# Changing an antibody Fv against a DUF559 domain-containing protein

The target was a DUF559 domain-containing protein from Hyphomicrobiales.

Target sequence: MERFKARARSLRASQTNAEAKLWQALRNRRLARWKFRRQHPIDRYVVDFVTLDGKLTVEVDGATHSTSSELKRDEARTKVLEACGFLVVRVTNTDVYENLEGVLETIETSLRFE

Starting Fv, numbered sequentially along each chain: VH: QVQLQESGPGLVKPSETLSLTCTVSGFSISRGQSHWVRQAPGKGLEWLGVIIGSRPTGYNTPFTSRLTISVDTSKNQFSLKLSSVTAADTAVYYCARLEVPAIWHWGQGTLVTVSS VL: EIVLTQSPDFQSVTPKEKVTITCRASQSVSSYLHWYQQKPDQSPKLLIKHASTLESGIPSRFSGSGSGTDFTLTINSLEAEDAATYYCQQLFSSSITFGQGTKLEIK

Modelled complex:
Amino acid sequence: MERFKARARSLRASQTNAEAKLWQALRNRRLARWKFRRQHPIDRYVVDFVTLDGKLTVEVDGATHSTSSELKRDEARTKVLEACGFLVVRVTNTDVYENLEGVLETIETSLRFE
Amino acid sequence: QVQLQESGPGLVKPSETLSLTCTVSGFSISRGQSHWVRQAPGKGLEWLGVIIGSRPTGYNTPFTSRLTISVDTSKNQFSLKLSSVTAADTAVYYCARLEVPAIWHWGQGTLVTVSS
Amino acid sequence: EIVLTQSPDFQSVTPKEKVTITCRASQSVSSYLHWYQQKPDQSPKLLIKHASTLESGIPSRFSGSGSGTDFTLTINSLEAEDAATYYCQQLFSSSITFGQGTKLEIK
């Protein structure tokens, strides 16, 4: 029981750290002069990051976002955000930690399509 | 390990619709970018379009009236439909993904011949 | 549409020689240019990303340089296995384009 609670706290802290790392790279128009906002409400959801001018959201998924039921919830969330006019880019905590440059490239190239 | 496999009919009659599916294993297609590229025999590479999330996000301009790209996240597949084909559409069709972190993966390619 | 023009279209080369292939963009693509190798009956293989960054697993004899409109792929000591067609690709615009290709053959 204590081991599972300690593991859950560790996973939550890891996801928060990944979001903080990505935010440092997005804040202050650091990615191709796009203005990003964090923890921004769109419809019924609060998205991790969004550029309103670019109509794009970025979601940082934790390790638990790979199960079958989490993929279905992610699909439903994506459909709602897309119906509101946003592209949805999903990245994992591991992507942010191990290849931040690649995460930023994916966001920037996605913005170049629209 | 990410793997991409194109599937679909290798022969399509003129004026009909070319339909291909790319099956992705190793990672969820809800991440990254999913692309279609083709190569006519003896010719260079030609980009067709891209899907980000569940929405087709860009098409190469000559194809905007004939090309539809779609995704089925439950099967981890994305698909291409090209209507009103002619012999000029004979090509090897590749699916390709720009993964996060920014790594390109290509399928093996599938030859589609448009002939009577 | 951004047109990428490669030079030469074809080159017959001797092993151990240095080979240079150029790619010129019709307008600036900054550093958003990739280089691919394609052997007969194979899918394209990424060699260089962002003009100059060597992809993991690619031999160090390959290098890339340039920015803006003029880009170069260099093979510093050609090996027989390098006989292939090479393509540049730009990702700067909303419509991805490729160069027409450069075919290298061994003498």

Every structure, gain, loss and neutral result described here was computed rather than measured.

## Trial 1

The starting Fv, the first template, received VH S54N, L98F and I103T with VL Y32S. VH Ser54 had hydrogen-bonded to target Glu82, VH Leu98 had grazed target Thr109, and VH Ile103 had made no lasting contact. VL Tyr32 had lain against target Glu108 and Arg112, hydrogen-bonding to the former.

In simulations of the complex, the variant was predicted to bind more favorably, and it became the template. VH Asn54 kept the bonds to target Glu82 and added packing, while VH Phe98 reached target Glu105. These gains may have outweighed the contacts lost by VL Ser32 and VH Ala102, but no change was isolated.

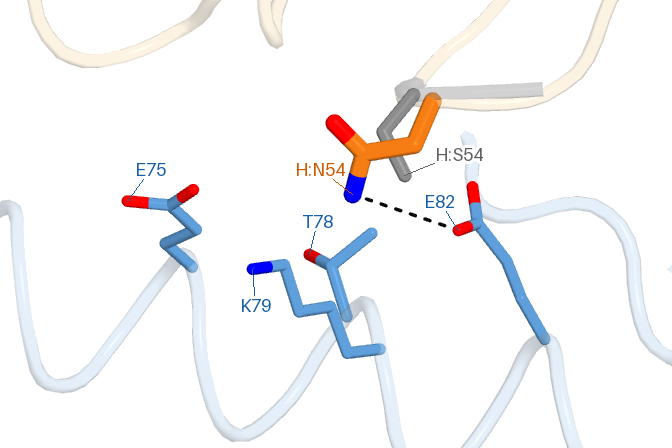
VH S54N, with the old side chain gray, the new one orange, and target Glu75, Thr78, Lys79 and Glu82 blue. The close-ups each come from a single predicted structure, whose polar contacts are dashed; the discussion ignores those that don't recur across predictions.

## Trial 2

VH I52H, P101S and A102H came with VL H50N. VH Ile52 had rested on target Leu87 and Ser110, VH Pro101 on target Asn99, and VL His50 had hydrogen-bonded to target Glu105. VH Ala102 had made only glancing contacts.

Following these changes, the Fv was predicted to bind far less tightly. It could not be placed reliably on the target, so no particular contact could be blamed.

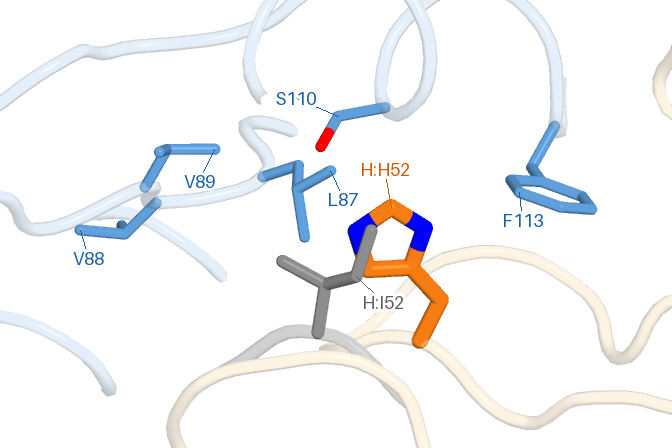
VH I52H beside target Leu87, Ser110 and Phe113.

## Trial 3

VH S30Q and T57N replaced a serine that brushed target Arg90 and a threonine lying against target Leu87 and Phe113.

In the template, the pair seemed unfavorable to predicted binding. VH Gln30 gained a hydrogen bond to target Thr78 and VH Asn57 kept both neighbors, so the contacts did not explain the loss. Asparagine may have suited that hydrophobic patch less than threonine, with its methyl group.

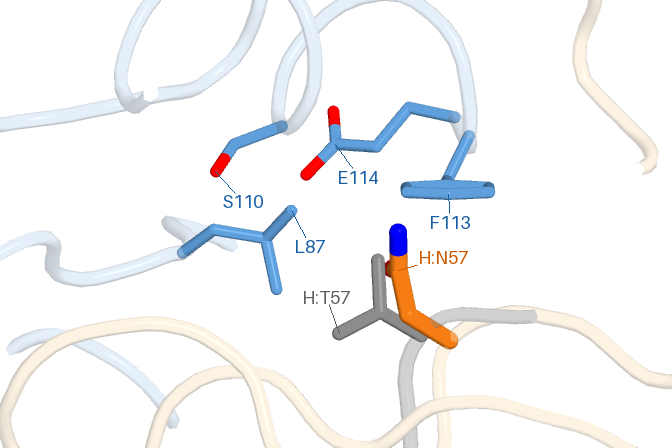
VH T57N near target Leu87 and Phe113.

## Trial 4

This trial combined VH R31Q, Q33H, I52Y and P101Q. VH Arg31 had formed a salt bridge with target Asp61, and VH Gln33 hydrogen bonds with target Thr109 and Ser110. The isoleucine had touched target Leu87 and Ser110, and the proline target Asn99.

Once these were introduced, the Fv became a far weaker binder in the prediction. No trustworthy arrangement emerged, perhaps because all three VH loops had been disturbed at once.

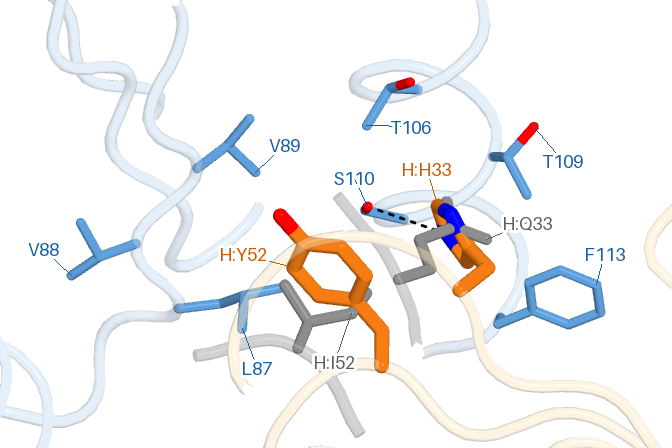
VH I52Y and Q33H with target Leu87, Thr109, Ser110 and Phe113.

## Trial 5

VH I52V and N54G shortened two CDR-H2 residues: the isoleucine against target Leu87 and Ser110, and the asparagine bonded through backbone and side chain to target Glu82.

Computed affinity turned out lower. VH Val52 kept both partners, but VH Gly54 scarcely reached target Glu82. The lost hydrogen bonds, and perhaps a floppier loop, were the likely cost.

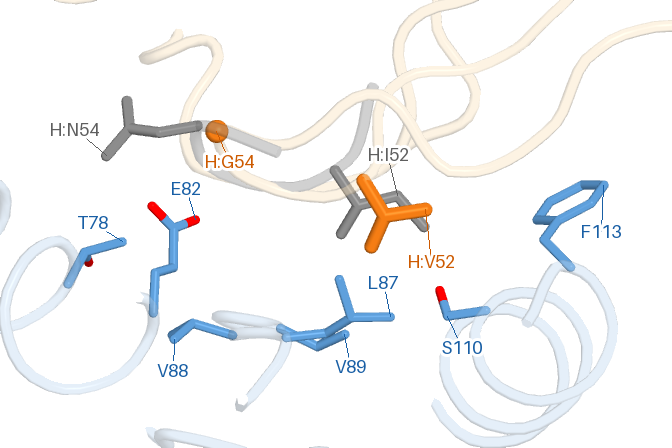
VH I52V and N54G with target Glu82, Leu87 and Ser110.

## Trial 6

VH I52V was made alone, trimming one carbon from the side chain that met target Leu87 and Ser110.

In simulations, this variant was predicted to bind more favorably than the template, which it replaced. The Fv shifted, setting VH Val52 against target Ser110 and Phe113. VH Arg31 left target Arg90 and formed salt bridges with target Glu75 and Glu82, although VH Asn54 lost its backbone bond. The smaller side chain probably allowed a seating with better charge pairing. The result also pointed to VH N54G as the liability in trial 5.

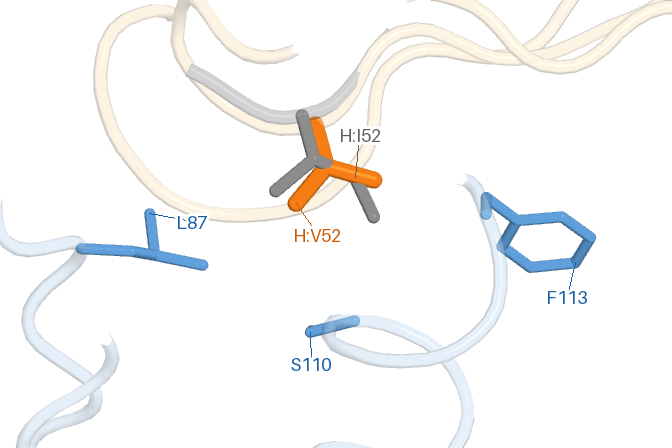
VH I52V with target Leu87, Ser110 and Phe113, the old binder laid onto the new pose.

## Trial 7

Next came VH R31G, V52I, G53N and F98L. VH Arg31 had paired with target Glu75 and Glu82, VH Val52 had touched target Ser110 and Phe113, and VH Phe98 target Thr106. VH Gly53 had lacked a steady partner.

Following these changes, the Fv was expected to bind less tightly. VH Asn53 hydrogen-bonded to target Glu82, but VH Gly31 held nothing and VH Leu98 only skimmed target Thr109. Losing the salt bridges plausibly mattered, though the two reversions may have contributed.

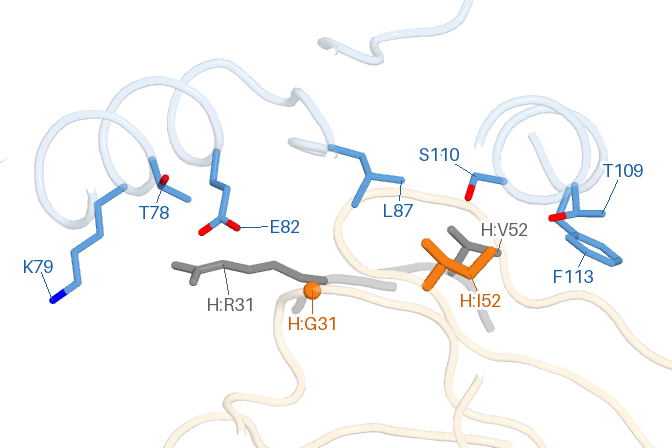
VH V52I and R31G with target Glu82, Leu87, Ser110 and Phe113.

## Trial 8

VH V52Y and V100L enlarged two valines. The first had met target Ser110 and Phe113, and the second had nestled among target Val89, Val91, Val103 and Thr106.

The pair seemed strongly unfavorable to modelled binding. VH Tyr52 hydrogen-bonded to target Ser110, but VH Leu100 retained only target Thr106, and VH Arg31 lost both salt bridges. The extra bulk probably kept the Fv from settling.

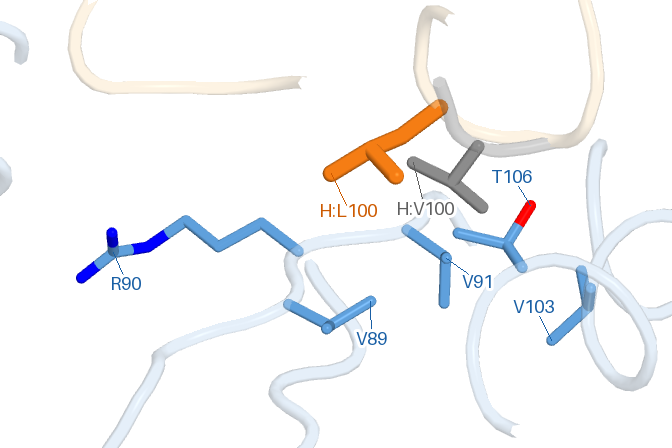
VH V100L with target Val89, Val91, Val103 and Thr106.

## Trial 9

The changes were VH Q33N, T57M, F98T and P101L. VH Gln33 had bonded to target Thr109 and Ser110, VH Phe98 had leaned on target Thr106, and VH Pro101 had covered target Asp95, Asn99, Gly102 and Val103. VH Thr57 by then had no stable contact.

Predicted affinity turned out far lower. Without a dependable model of the complex, the cause stayed unresolved.

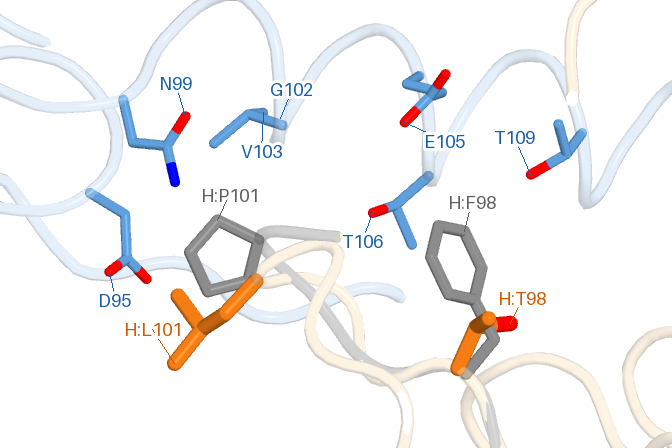
VH P101L and F98T, laid onto the earlier design's pose, with target Asp95, Asn99, Gly102 and Thr106.

## Trial 10

VH R31N, V50R, V52N and P101N were introduced together. The arginine had bridged to target Glu75 and Glu82, both valines had touched target Phe113, and the proline had sat against target Asn99 and its neighbors.

With these in place, the Fv became a much weaker predicted binder. Its position was again uncertain, but turning three nonpolar contact residues polar plausibly made their burial costly.

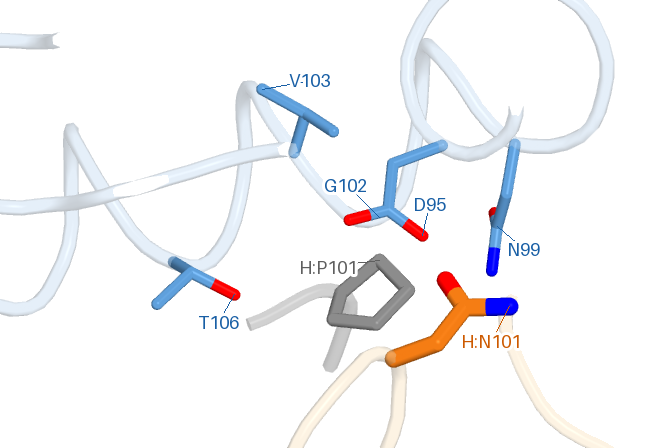
VH P101N, laid onto the earlier design's pose, with target Asp95, Asn99, Gly102 and Val103.

## Trial 11

VH P101G alone removed the ring that lay against target Asp95, Asn99, Gly102 and Val103.

In simulations, the variant was computed to bind far less favorably than the template. VH Gly101 kept the backbone hydrogen bond to target Asn99 but none of the packing, and VH Arg31 traded its glutamate partners for target Asp61. Proline probably supplied both a contact surface and a restraint on the shape of CDR-H3.

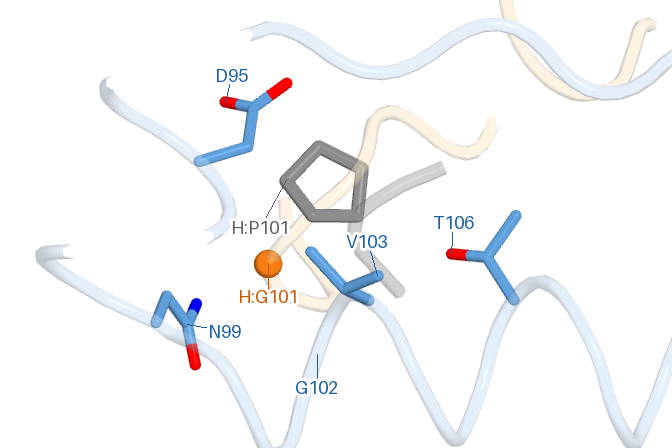
VH P101G with target Asp95, Asn99, Gly102 and Val103.

## Trial 12

VH P56N and V100L replaced a proline that grazed target Phe113 and the valine among target Val89, Val91, Val103 and Thr106.

Following both changes, the Fv was predicted to bind less tightly. VH Asn56 bonded to the backbone of target Phe113 and touched target Glu114. However, VH Leu100 lost target Val103, and VH Pro101 slipped off target Asp95 and Gly102, suggesting that the cost lay in CDR-H3.

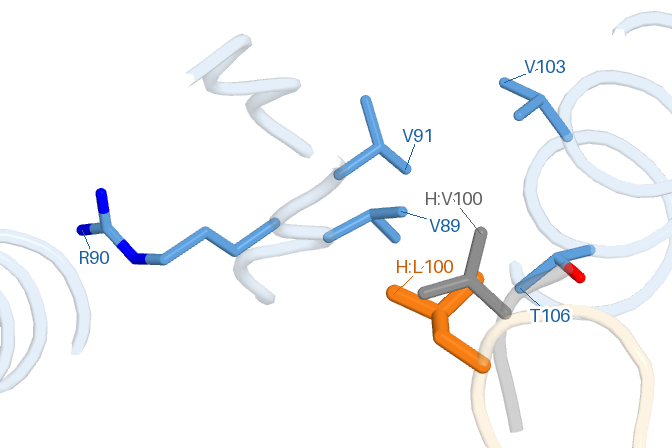
VH V100L beside target Val89, Val91, Val103 and Thr106.

## Trial 13

VH V100L was then made by itself, at the same cluster of three target valines and a threonine.

It seemed strongly unfavorable to computed binding. VH Leu100 held only target Val91 and Thr106, and VH Pro101 lost target Gly102 and Val103. Leucine is amply hydrophobic, so its length and branching were the likelier problem. The milder loss in trial 12 suggested that VH P56N had partly compensated.

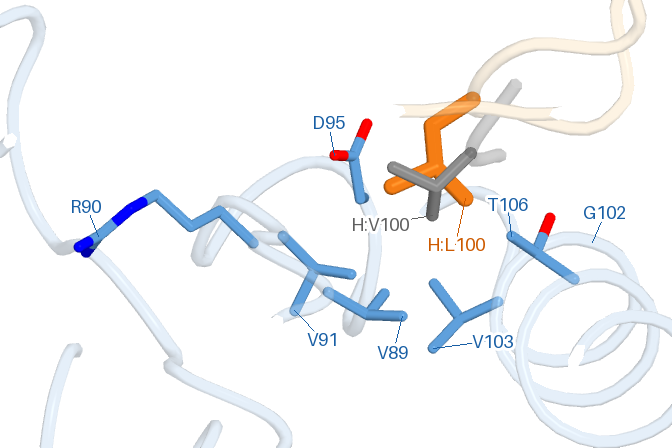
VH V100L with target Val89, Val91, Gly102, Val103 and Thr106.

## Trial 14

VL L91N altered a CDR-L3 leucine that rested against target Glu105 and bonded through its backbone to target Arg112.

Once it was introduced, the Fv became a weaker binder in the model. VL Asn91 only brushed target Glu105, Thr109 and Arg112. The leucine's packing may have held its backbone in position for the hydrogen bond.

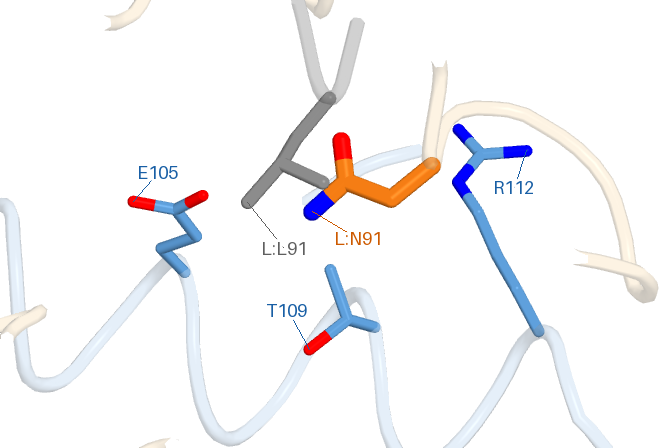
VL L91N with target Glu105, Thr109 and Arg112.

## Trial 15

This trial joined VH R31Q, E99D, V100P and P101G. VH Arg31 had paired with target Glu75 and Glu82, and VH Glu99 had skimmed target Thr106. VH Val100 and Pro101 had together covered the patch around target Val103.

Modelled affinity turned out much lower. VH Asp99 gained a backbone bond to target Thr106, but VH Pro100 met only target Arg90 and Val91, VH Gly101 lost its packing, and VH Gln31 could form no salt bridge. VH P101G alone had already caused a large loss, so the others' shares were unclear.

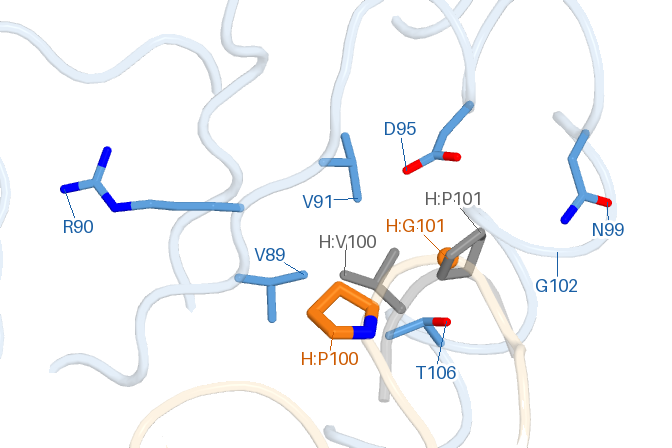
VH P101G and V100P with target Arg90, Val91, Asn99 and Thr106.

## Trial 16

VH A102G removed the methyl from an alanine that sat against target Gly102 and made a backbone hydrogen bond to target Thr106.

In simulations, the variant was predicted to bind far less favorably. VH Gly102 made only faint contacts, the Fv shifted, and VH Arg31 lost both salt bridges. The methyl probably filled the hollow that a glycine leaves on the target helix, and may also have steadied the loop.

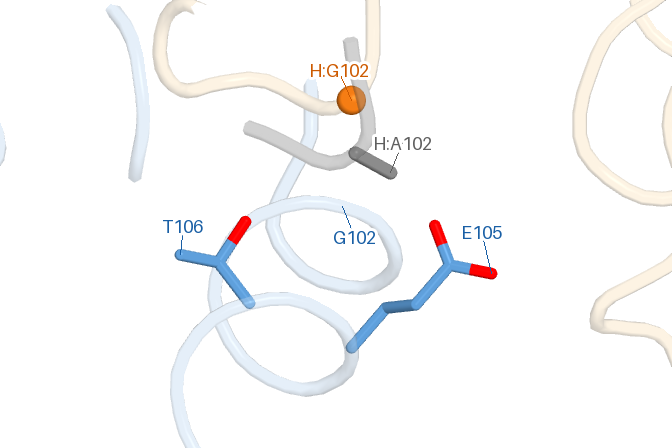
VH A102G with target Gly102, Glu105 and Thr106.

## Trial 17

VH V52I and E99T came with VL S32R and S94R. VH Val52 had touched target Ser110 and Phe113, and VH Glu99 had grazed target Thr106. VL Ser32 had bonded to target Glu105, and VL Ser94 had abutted target Arg112.

Following these changes, the Fv was predicted to bind about as tightly as the template, which was retained. VL Arg32 formed a salt bridge with target Glu108, and VL Arg94 reached target Phe113 and the backbone of Glu114. The Fv shifted, however, and VH Arg31 lost both glutamate partners, so gains and losses may have cancelled.

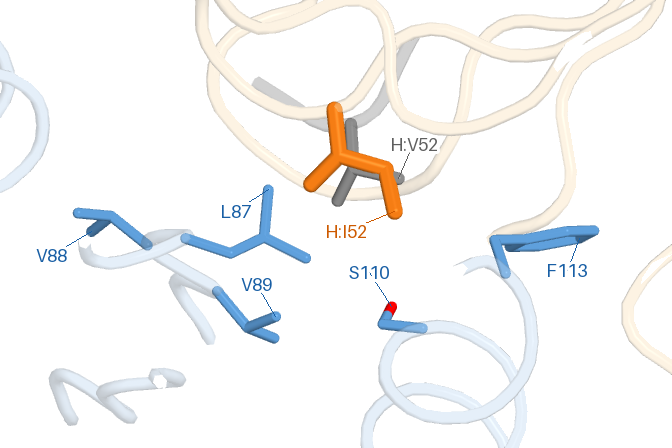
VH V52I with target Leu87, Ser110 and Phe113, the old binder laid onto the new pose.

## Trial 18

VH I29V and P56S changed an isoleucine with no lasting target contact and a proline that just reached target Phe113.

The pair seemed favorable to predicted binding and was carried forward. VH Ser56 settled against target Phe113, VH Val29 stayed out of contact, and VL His50 lost a bond to the backbone of target Gly102. Removing the proline may have let CDR-H2 fit more closely, though an indirect effect of VH Val29 could not be excluded.

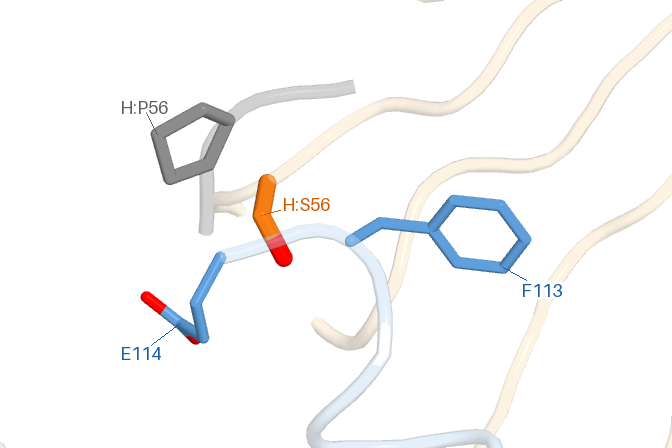
VH P56S with target Phe113 and Glu114.

## The final design and what the predictions favored

The trial 18 variant was the best overall, with a confidently modelled interface and far better predicted binding than the start. It carried VH I29V, I52V, S54N, P56S, L98F and I103T, plus VL Y32S.

Final sequence: VH: QVQLQESGPGLVKPSETLSLTCTVSGFSVSRGQSHWVRQAPGKGLEWLGVIVGNRSTGYNTPFTSRLTISVDTSKNQFSLKLSSVTAADTAVYYCARFEVPATWHWGQGTLVTVSS VL: EIVLTQSPDFQSVTPKEKVTITCRASQSVSSSLHWYQQKPDQSPKLLIKHASTLESGIPSRFSGSGSGTDFTLTINSLEAEDAATYYCQQLFSSSITFGQGTKLEIK

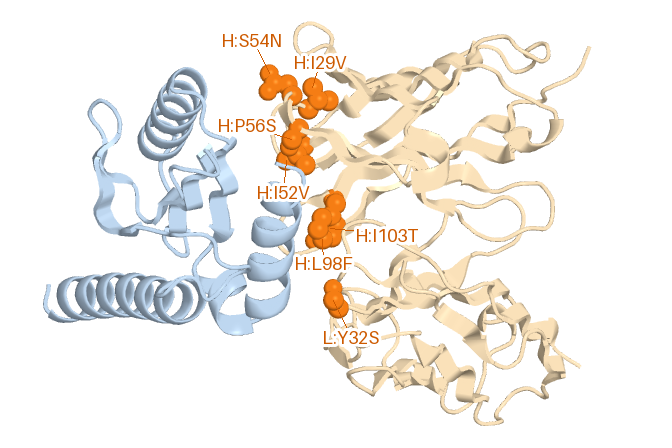
The whole final complex, with the target pale blue, the binder pale orange, and side chains that differ from the start as orange spheres.

Above all, the predictions favored a compact, nonpolar CDR-H3 tip: VH Val100 among target Val89, Val91 and Val103, VH Pro101 against target Asp95 and Asn99, and VH Ala102 over target Gly102. In CDR-H2 they preferred a small branched valine at VH 52, beside target Ser110, and asparagine over glycine at VH 54. VH Val50 and Ser56 met target Phe113.

Polar contacts surrounded this core. VH Arg31 offered a positive charge to target Glu75 and Glu82, and VH Gln33 an amide to target Thr109 and Ser110, although neither was changed alone. VL Ser32, His34 and His50 hydrogen-bonded to target Glu105, and the CDR-L3 backbone held target Arg112, with leucine preferred to asparagine at VL 91.

The predictions argued against leucine at VH 100, glycine at VH 101 or 102, and replacing several core contacts at once. New hydrogen bonds at the rim did not make up for a poorly seated CDR-H3.